# A helical minibinder on a MalT-like TPR protein

The starting design was a 92-residue minibinder that laid two helices against a MalT-like TPR region domain-containing protein from Pentapetalae.

Target: MNIRVYCSRAMGDSAAAINYFEESVEFLTKLPTDDLEITHALSVSLNKIGDLKYYDGDLQAARSYYLRLLGVRRDVIKNNSGVASQVIDIAVSLAKVADVDRILGKDDEAINGFQEAIKLLRVTISEIQRS

Starting binder: DDDGELSGESQEQLLSMLQELYRVYERRLKNERALARVRRRLRRYRREGGDDEEDEEVEEELEEQIEELEEILDEGKEDDGEFVAKARRFFS

Predicted complex (target, then binder):
């Protein structure tokens, strides 16, 4: 664990943590997008920024980061059917966007997002149980 | 999210939680839309209505409906907020 990152989060300085993850995103975005380790690290950083913005009350920013997260996760499986964990990650990302949309009063978008997330989970869980 | 893979029980729990969150939200929207409709009827009635006893009875009926919907939404607000907070901790 990086001591500087841990200390920033432990002291409750969300601005420093956000800046750290934003610099990480900027760096990772310049690297090959077909590398799963890079894509995974990018997803983690986008998710953490989104959560930090959400709890800070900056819902428009949270929405933007969660949408980028969703895009990254969809790109991982766009050329294959994806494994269950990857589909579940997409469903979680969709649910986070929908929750922000709900708070923002974007009701049509929120309903559609929840419906899509639920559908993905139902289909994926059903496929696992048939295996 | 330890290793990025959920167990079968956790997957079912996630699905159940999202379904309930969606159901709670959809019900709230339905009640909010009903409240908006009744408020619009009351405003229209007050603009066009007279002062006779039948008009006052209708106005009181609409006001009672508004109070009932406001109470439902207010009660649900606290429960919905607590549930949303629990749900966010689960998939954070």
């Amino acid at each position: 664990m990086n001591i500087r990152v841990y200390c920033s989060r432990a002291m409750g300085d969300s601005a420093a943590a956000i800046n750290y993850f934003e610099e990480s995103v900027e760096f990772l975005t310049k690297l090959p997008t077909d590398d799963l380790e890079i894509t995974h690290a990018l997803s983690v950083s986008l998710n953490k920024i989104g959560d930090l913005k959400y709890y800070d009350g900056d819902l428009q920013a949270a929405r933007s980061y969660y949408l980028r997260l969703l895009g990254v996760r969809r790109d991982v499986i766009k050329n294959n059917s994806g494994v269950a964990s990857q589909v579940i990650d997409i469903a979680v990302s969709l649910a986070k966007v929908a929750d922000v949309d709900r708070i923002l009063g974007k009701d049509d978008e929120a309903i559609n997002g929840f419906q899509e997330a639920i559908k993905l989970l139902r289909v994926t869980i059903s496929e696992i149980q048939r295996s | 999210d330890d290793d990025g893979e959920l167990s079968g029980e956790s997957q079912e729990q996630l699905l159940s939680m999202l379904q309930e969150l969606y159901r709670v939200y959809e019900r709230r929207l339905k009640n909010e839309r009903a409240l908006a409709r009744v408020r619009r009827r009351l405003r229209r009635y007050r603009r066009e209505g007279g002062d006779d006893e039948e008009d006052e009875e209708v106005e009181e009926e609409l006001e009672e409906q508004i109070e009932e919907l406001e109470e439902i939404l207010d009660e649900g607000k606290e429960d919905d907020g607590e549930f949303v907070a629990k749900a966010r901790r689960f998939f954070s």

The binder's first helix ran along a hydrophobic strip including target I111, F114, I118, L121 and I125. On its second helix, R88 formed salt bridges with target D51 and D99. All structures and binding effects here were computed, not measured. Each design modified the parent sequence, the best found up to that point.

## The first helix and its neighbours

The first changes were L14I, L15R and Q19E. Both leucines had touched target L121, and L15 and Q19 had touched target I118. Carrying these, the binder was predicted to bind far worse than the parent sequence. Its pose changed, and I14 and R15 only grazed the target. Arginine probably suited the hydrophobic strip poorly.

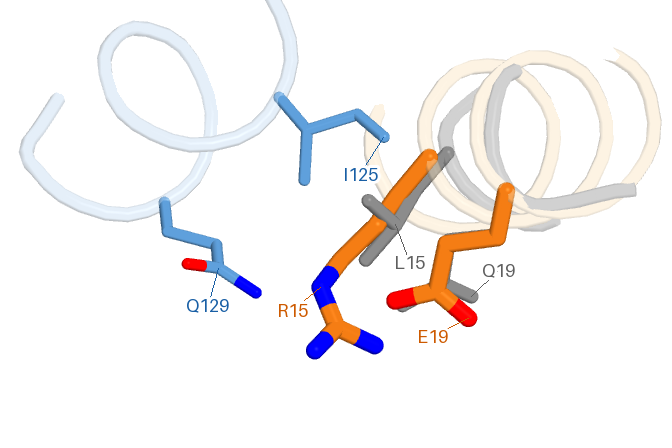
L15R and Q19E near target I125 and Q129, with the old binder overlaid on the new pose (old side chains gray, new orange, target blue). Each close-up shows one of several predicted models, with close polar atoms joined by dashes; the description keeps to bonds found in a majority of the models.

Next came E26K and V84M. E26 had lacked a steady partner, and V84 had brushed target D99 and R102. Against the target, this variant performed better in prediction and became the parent sequence. K26 reached target I111, M84 lay against target D99 and F114, and binder D80 gained a salt bridge with target R102. Either new side chain may have added buried surface.

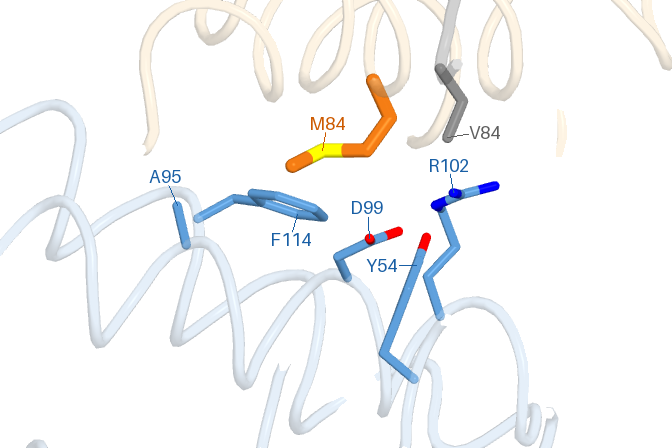
V84M among target D99, R102 and F114.

L15V, M84Q and F91H altered M84, the leucine on the strip, and a loop residue resting on target V92, A95 and K96. The variant looked like a far worse binder in the model. The pose shifted, V15 lost target I118 and R122, and Q84 had no steady contact. H91's hydrogen bonds to target Y66 and D99 apparently could not replace the lost packing.

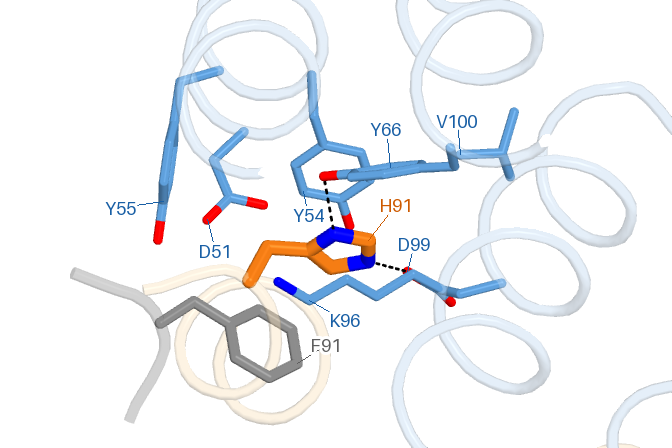
F91H near target Y66, K96 and D99, with the old binder overlaid on the new pose.

## Around target R102 and D107

L18Q, Y25F and L29P followed. L18 had touched target A95 and I118, Y25 had spanned target R102 to F114 and hydrogen-bonded to D107, and L29 had met target D107 and I111. With these changes, predicted binding was far worse, and no reliable placement emerged. Burying glutamine or putting proline in a helix could each explain that.

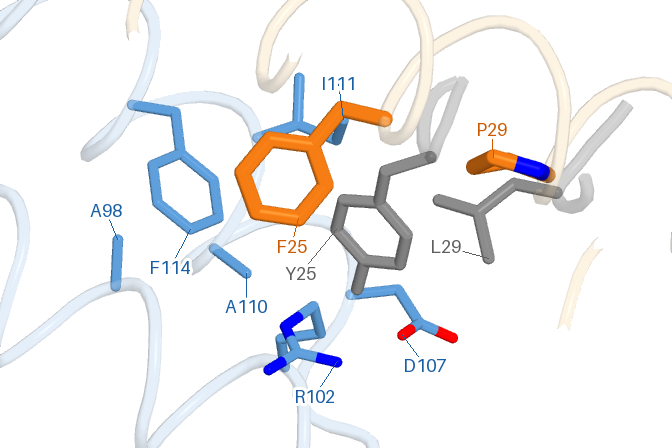
Y25F and L29P, overlaid on the earlier pose near target D107, I111 and F114.

Q19E and Y25N replaced the glutamine on target I118 and that same tyrosine. The variant's computed performance was far worse than the parent's. E19 gained a salt bridge with target R122, but N25 touched only target R102, and binder D80 lost its bridge. The pairing left the cause unresolved.

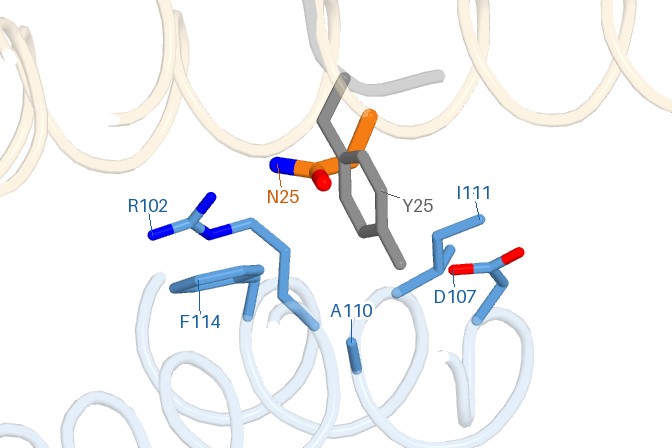
Y25N near target R102, D107 and F114.

Y25R and L29V came with R88K, at the arginine bridging target D51 and D99 and hydrogen-bonding to target Y66. This looked like a far worse binder in prediction. R25 paired with target D107 and V29 kept the leucine's partners, but K88 lost target D51 and Y66. Lysine perhaps could not reproduce arginine's branched network.

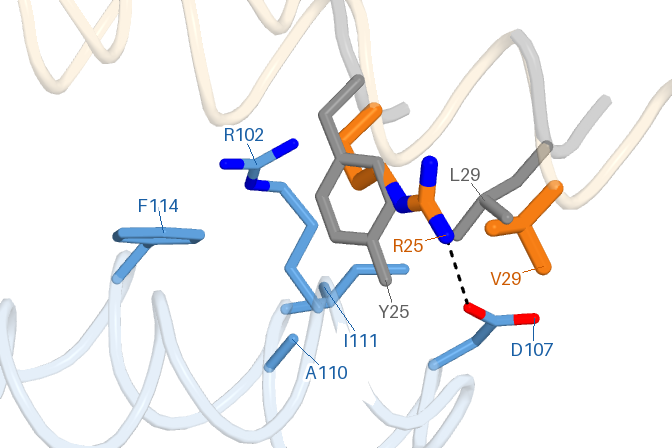
Y25R and L29V beside target R102, D107 and I111.

L29I and G81H changed the leucine on target D107 and I111 and a glycine skimming target R102. Carrying both, the binder was predicted to bind better and became the parent sequence. I29 retained only D107, while H81 hydrogen-bonded to R102. That bond may have helped, as might removing a flexible glycine from a helix.

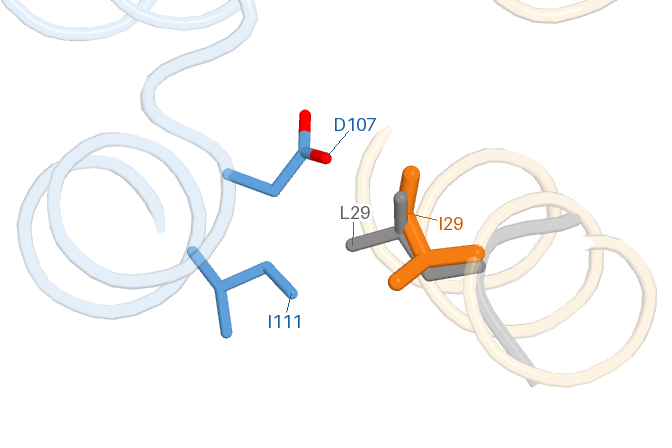
L29I beside target D107 and I111.

## Along both helices

L15Q, K26Y and R88Y replaced residues touching the target's strip, its I111 and its D51/D99 pair, respectively. The modelled variant performed far worse and had no dependable pose. Losing both a hydrophobic anchor and salt bridges was a plausible cause.

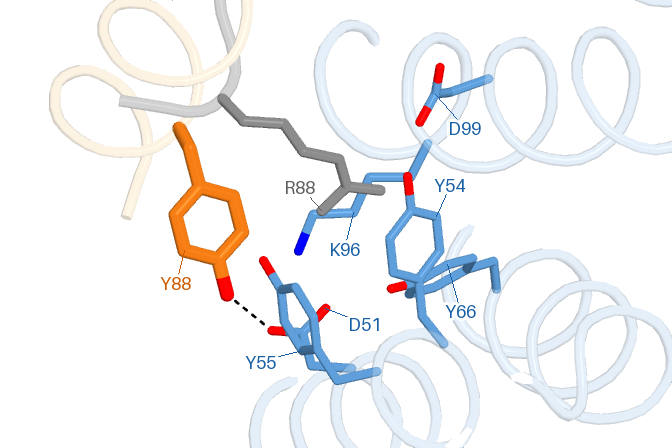
R88Y with target D51, Y66 and D99.

Q11L and E70D changed a glutamine lying on target I88 and I125 and a glutamate without a steady partner. The variant looked like neither a better nor a worse binder in prediction, so the parent stayed. L11 kept the same partners, suggesting either side chain could cover them, and D70 remained unengaged.

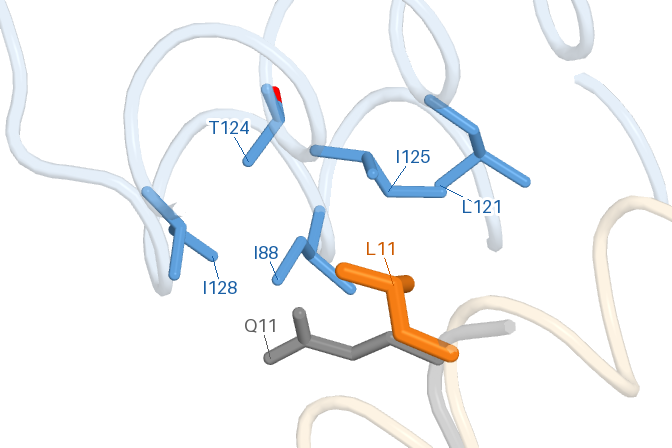
Q11L beside target I88 and I125.

L21Q and D80I replaced the leucine on target F114 and the aspartate paired with target R102. With them, the binder was expected to bind far worse. Q21 lost steady contact, and I80 touched R102 without a charge to offer. Either loss could have mattered.

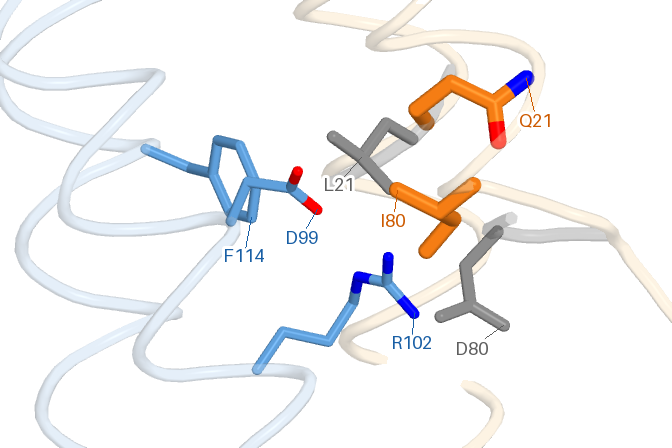
D80I and L21Q near target R102 and F114.

I29T, R33Q and D80P altered a contact with target D107 and salt bridges to target D108 and R102. Predicted performance fell far below the parent's. T29 and P80 kept their neighbours, but both bridges vanished, and proline may have distorted the second helix.

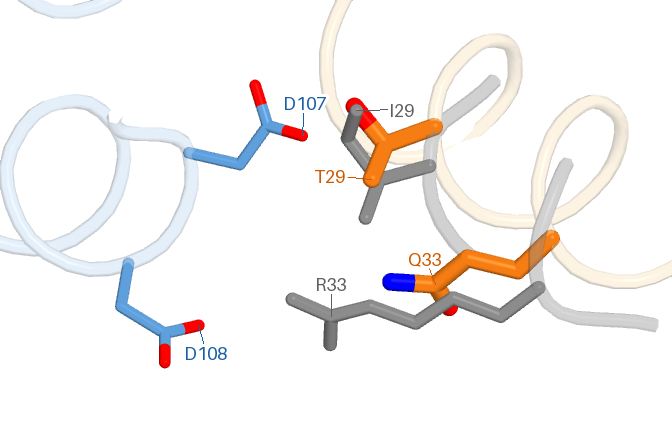
I29T and R33Q near target D107 and D108.

## The target's F114 patch

Y25D and D80W changed the broadly contacting tyrosine and the partner of target R102. The modelled variant looked about as good as the parent, which was retained. D25 touched target R102 and I111, W80 covered target R102 and F114, and binder R28 paired with target D107. Tryptophan may have supplied the aromatic cover that tyrosine vacated.

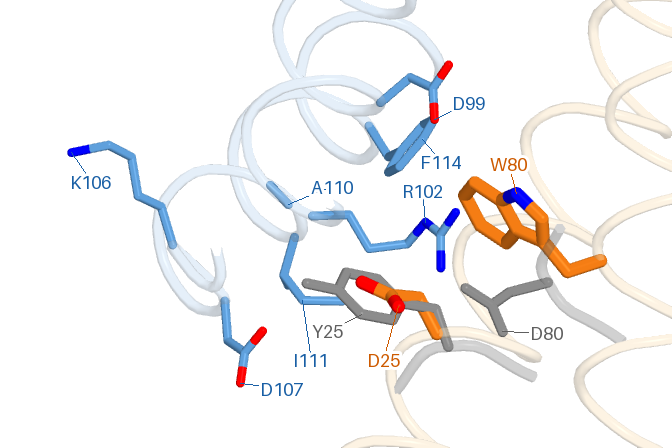
Y25D and D80W around target R102, I111 and F114.

Q11K and Y25E came with S92Q, whose serine had made a backbone hydrogen bond to target N47. Q11 had lain on target I88 and I125, and Y25 across the F114 patch. Carrying these, the binder was predicted to bind far worse. K11 added target I128, but E25 kept only target R102, and Q92 merely brushed target D51. Binder M84 also left F114, possibly leaving it poorly covered.

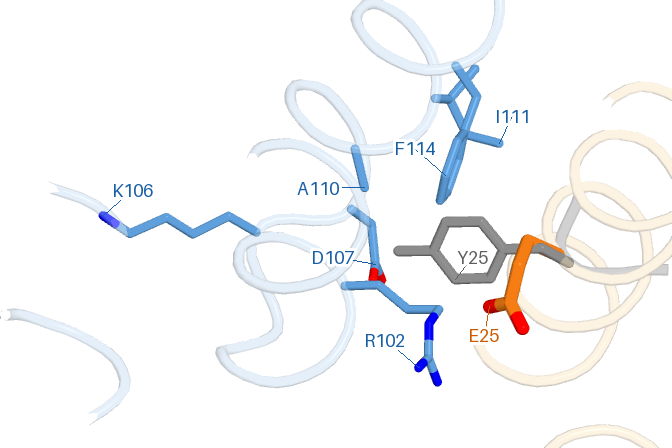
Y25E near target R102 and F114.

G4Y and D80R changed a glycine without steady contacts and the aspartate bridging target R102. The variant performed far worse in the computation. Neither new residue engaged the target, and R80 probably repelled R102.

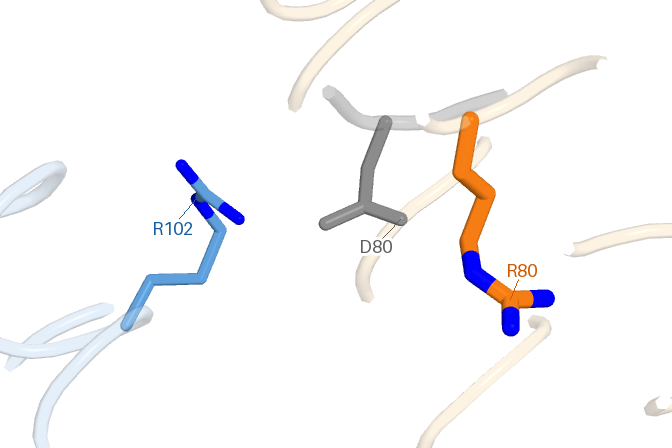
D80R near target R102.

Q19E and Y25H revisited the residues on target I118 and the F114 patch. The result looked like a far worse binder in prediction. E19 again bridged target R122, H25 kept target R102 and I111, and binder D80 lost its bridge. Q19E had now accompanied three large predicted losses, though never alone.

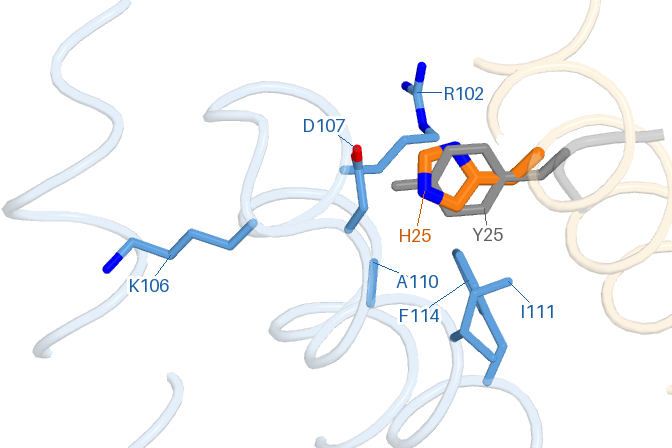
Y25H near target R102, I111 and F114.

## The edges and the loop

E5I, R33T and H81Q replaced residues touching target S85, D108 and R102, respectively. With these, predicted binding was worse. None of the replacements held a steady contact, and binder D80 lost its bridge, so these outlying polar contacts may have mattered collectively.

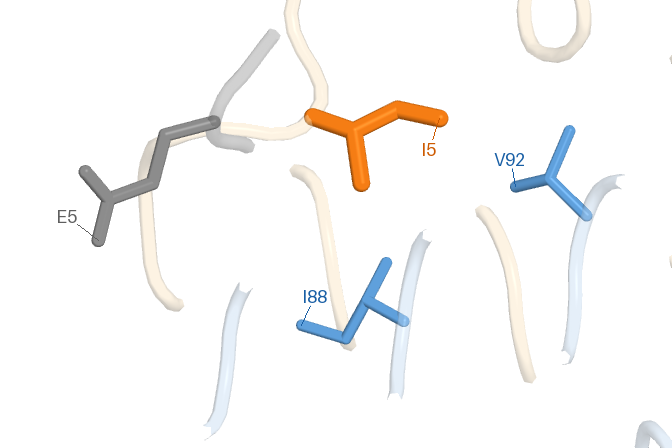
E5I near target I88 and V92, with the old binder overlaid on the new pose.

L14Y and R88L changed the leucine on target L121 and the arginine bridging target D51 and D99. The modelled variant performed worse. Y14 added target V92, while L88 lay against target A95 and D99. The new packing seemingly did not repay the lost polar network.

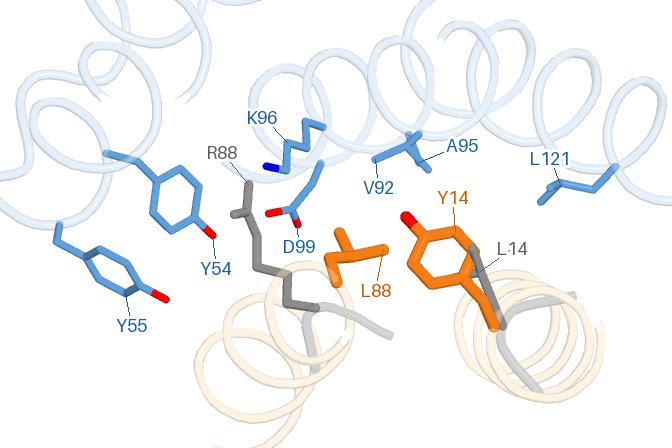
R88L and L14Y with target D51, V92, D99 and L121.

Q11L, Y25N and F91S replaced residues on target I88 and I125, the F114 patch, and target V92 and K96. The variant looked like a better binder in prediction and became the parent sequence. L11 added target A84 and T124, binder L14 gained target I88 and V92, and S91 hydrogen-bonded to target R73 and D89. N25 only skimmed its patch, so the tyrosine was dispensable here. Since Q11L had shown no predicted gain alongside E70D, the benefit may have depended on this combination.

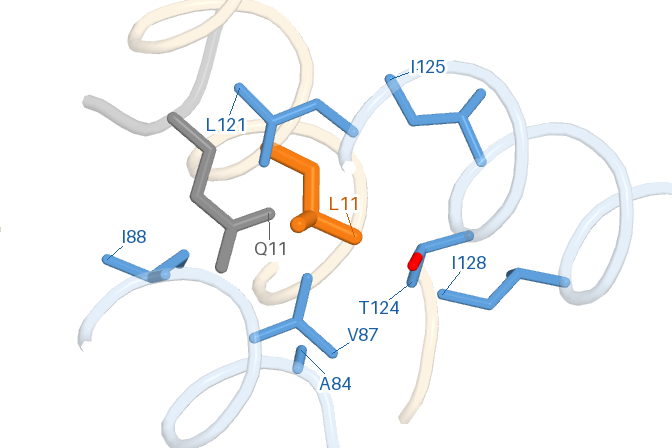
Q11L among target A84, I88, T124 and I125.

## What the target wants

That design was the best overall, with a confidently modelled interface and far better predicted binding than the start. It carried Q11L, Y25N, E26K, L29I, G81H, V84M and F91S.

Final binder: DDDGELSGESLEQLLSMLQELYRVNKRRIKNERALARVRRRLRRYRREGGDDEEDEEVEEELEEQIEELEEILDEGKEDDHEFMAKARRFSS

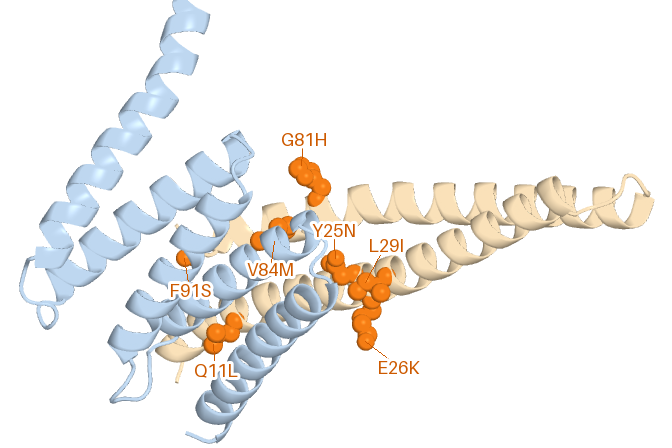
The final complex, with the target pale blue, the binder pale orange and changed side chains as orange spheres.

Although no change was tested alone, the predictions favored leucines at binder positions 11, 14, 15, 18 and 21, covering the target from I88 and I125 to F114, with methionine at 84. They favored binder R88 near target D51 and Y66, D80 opposite target R102, and a small polar residue at 91 reaching target R73 and D89. Binder position 25 could be small in the right company. They argued against polar replacements at 15, 18 and 21, glutamate at 19, prolines within the helices, and positive charge at 80 facing target R102.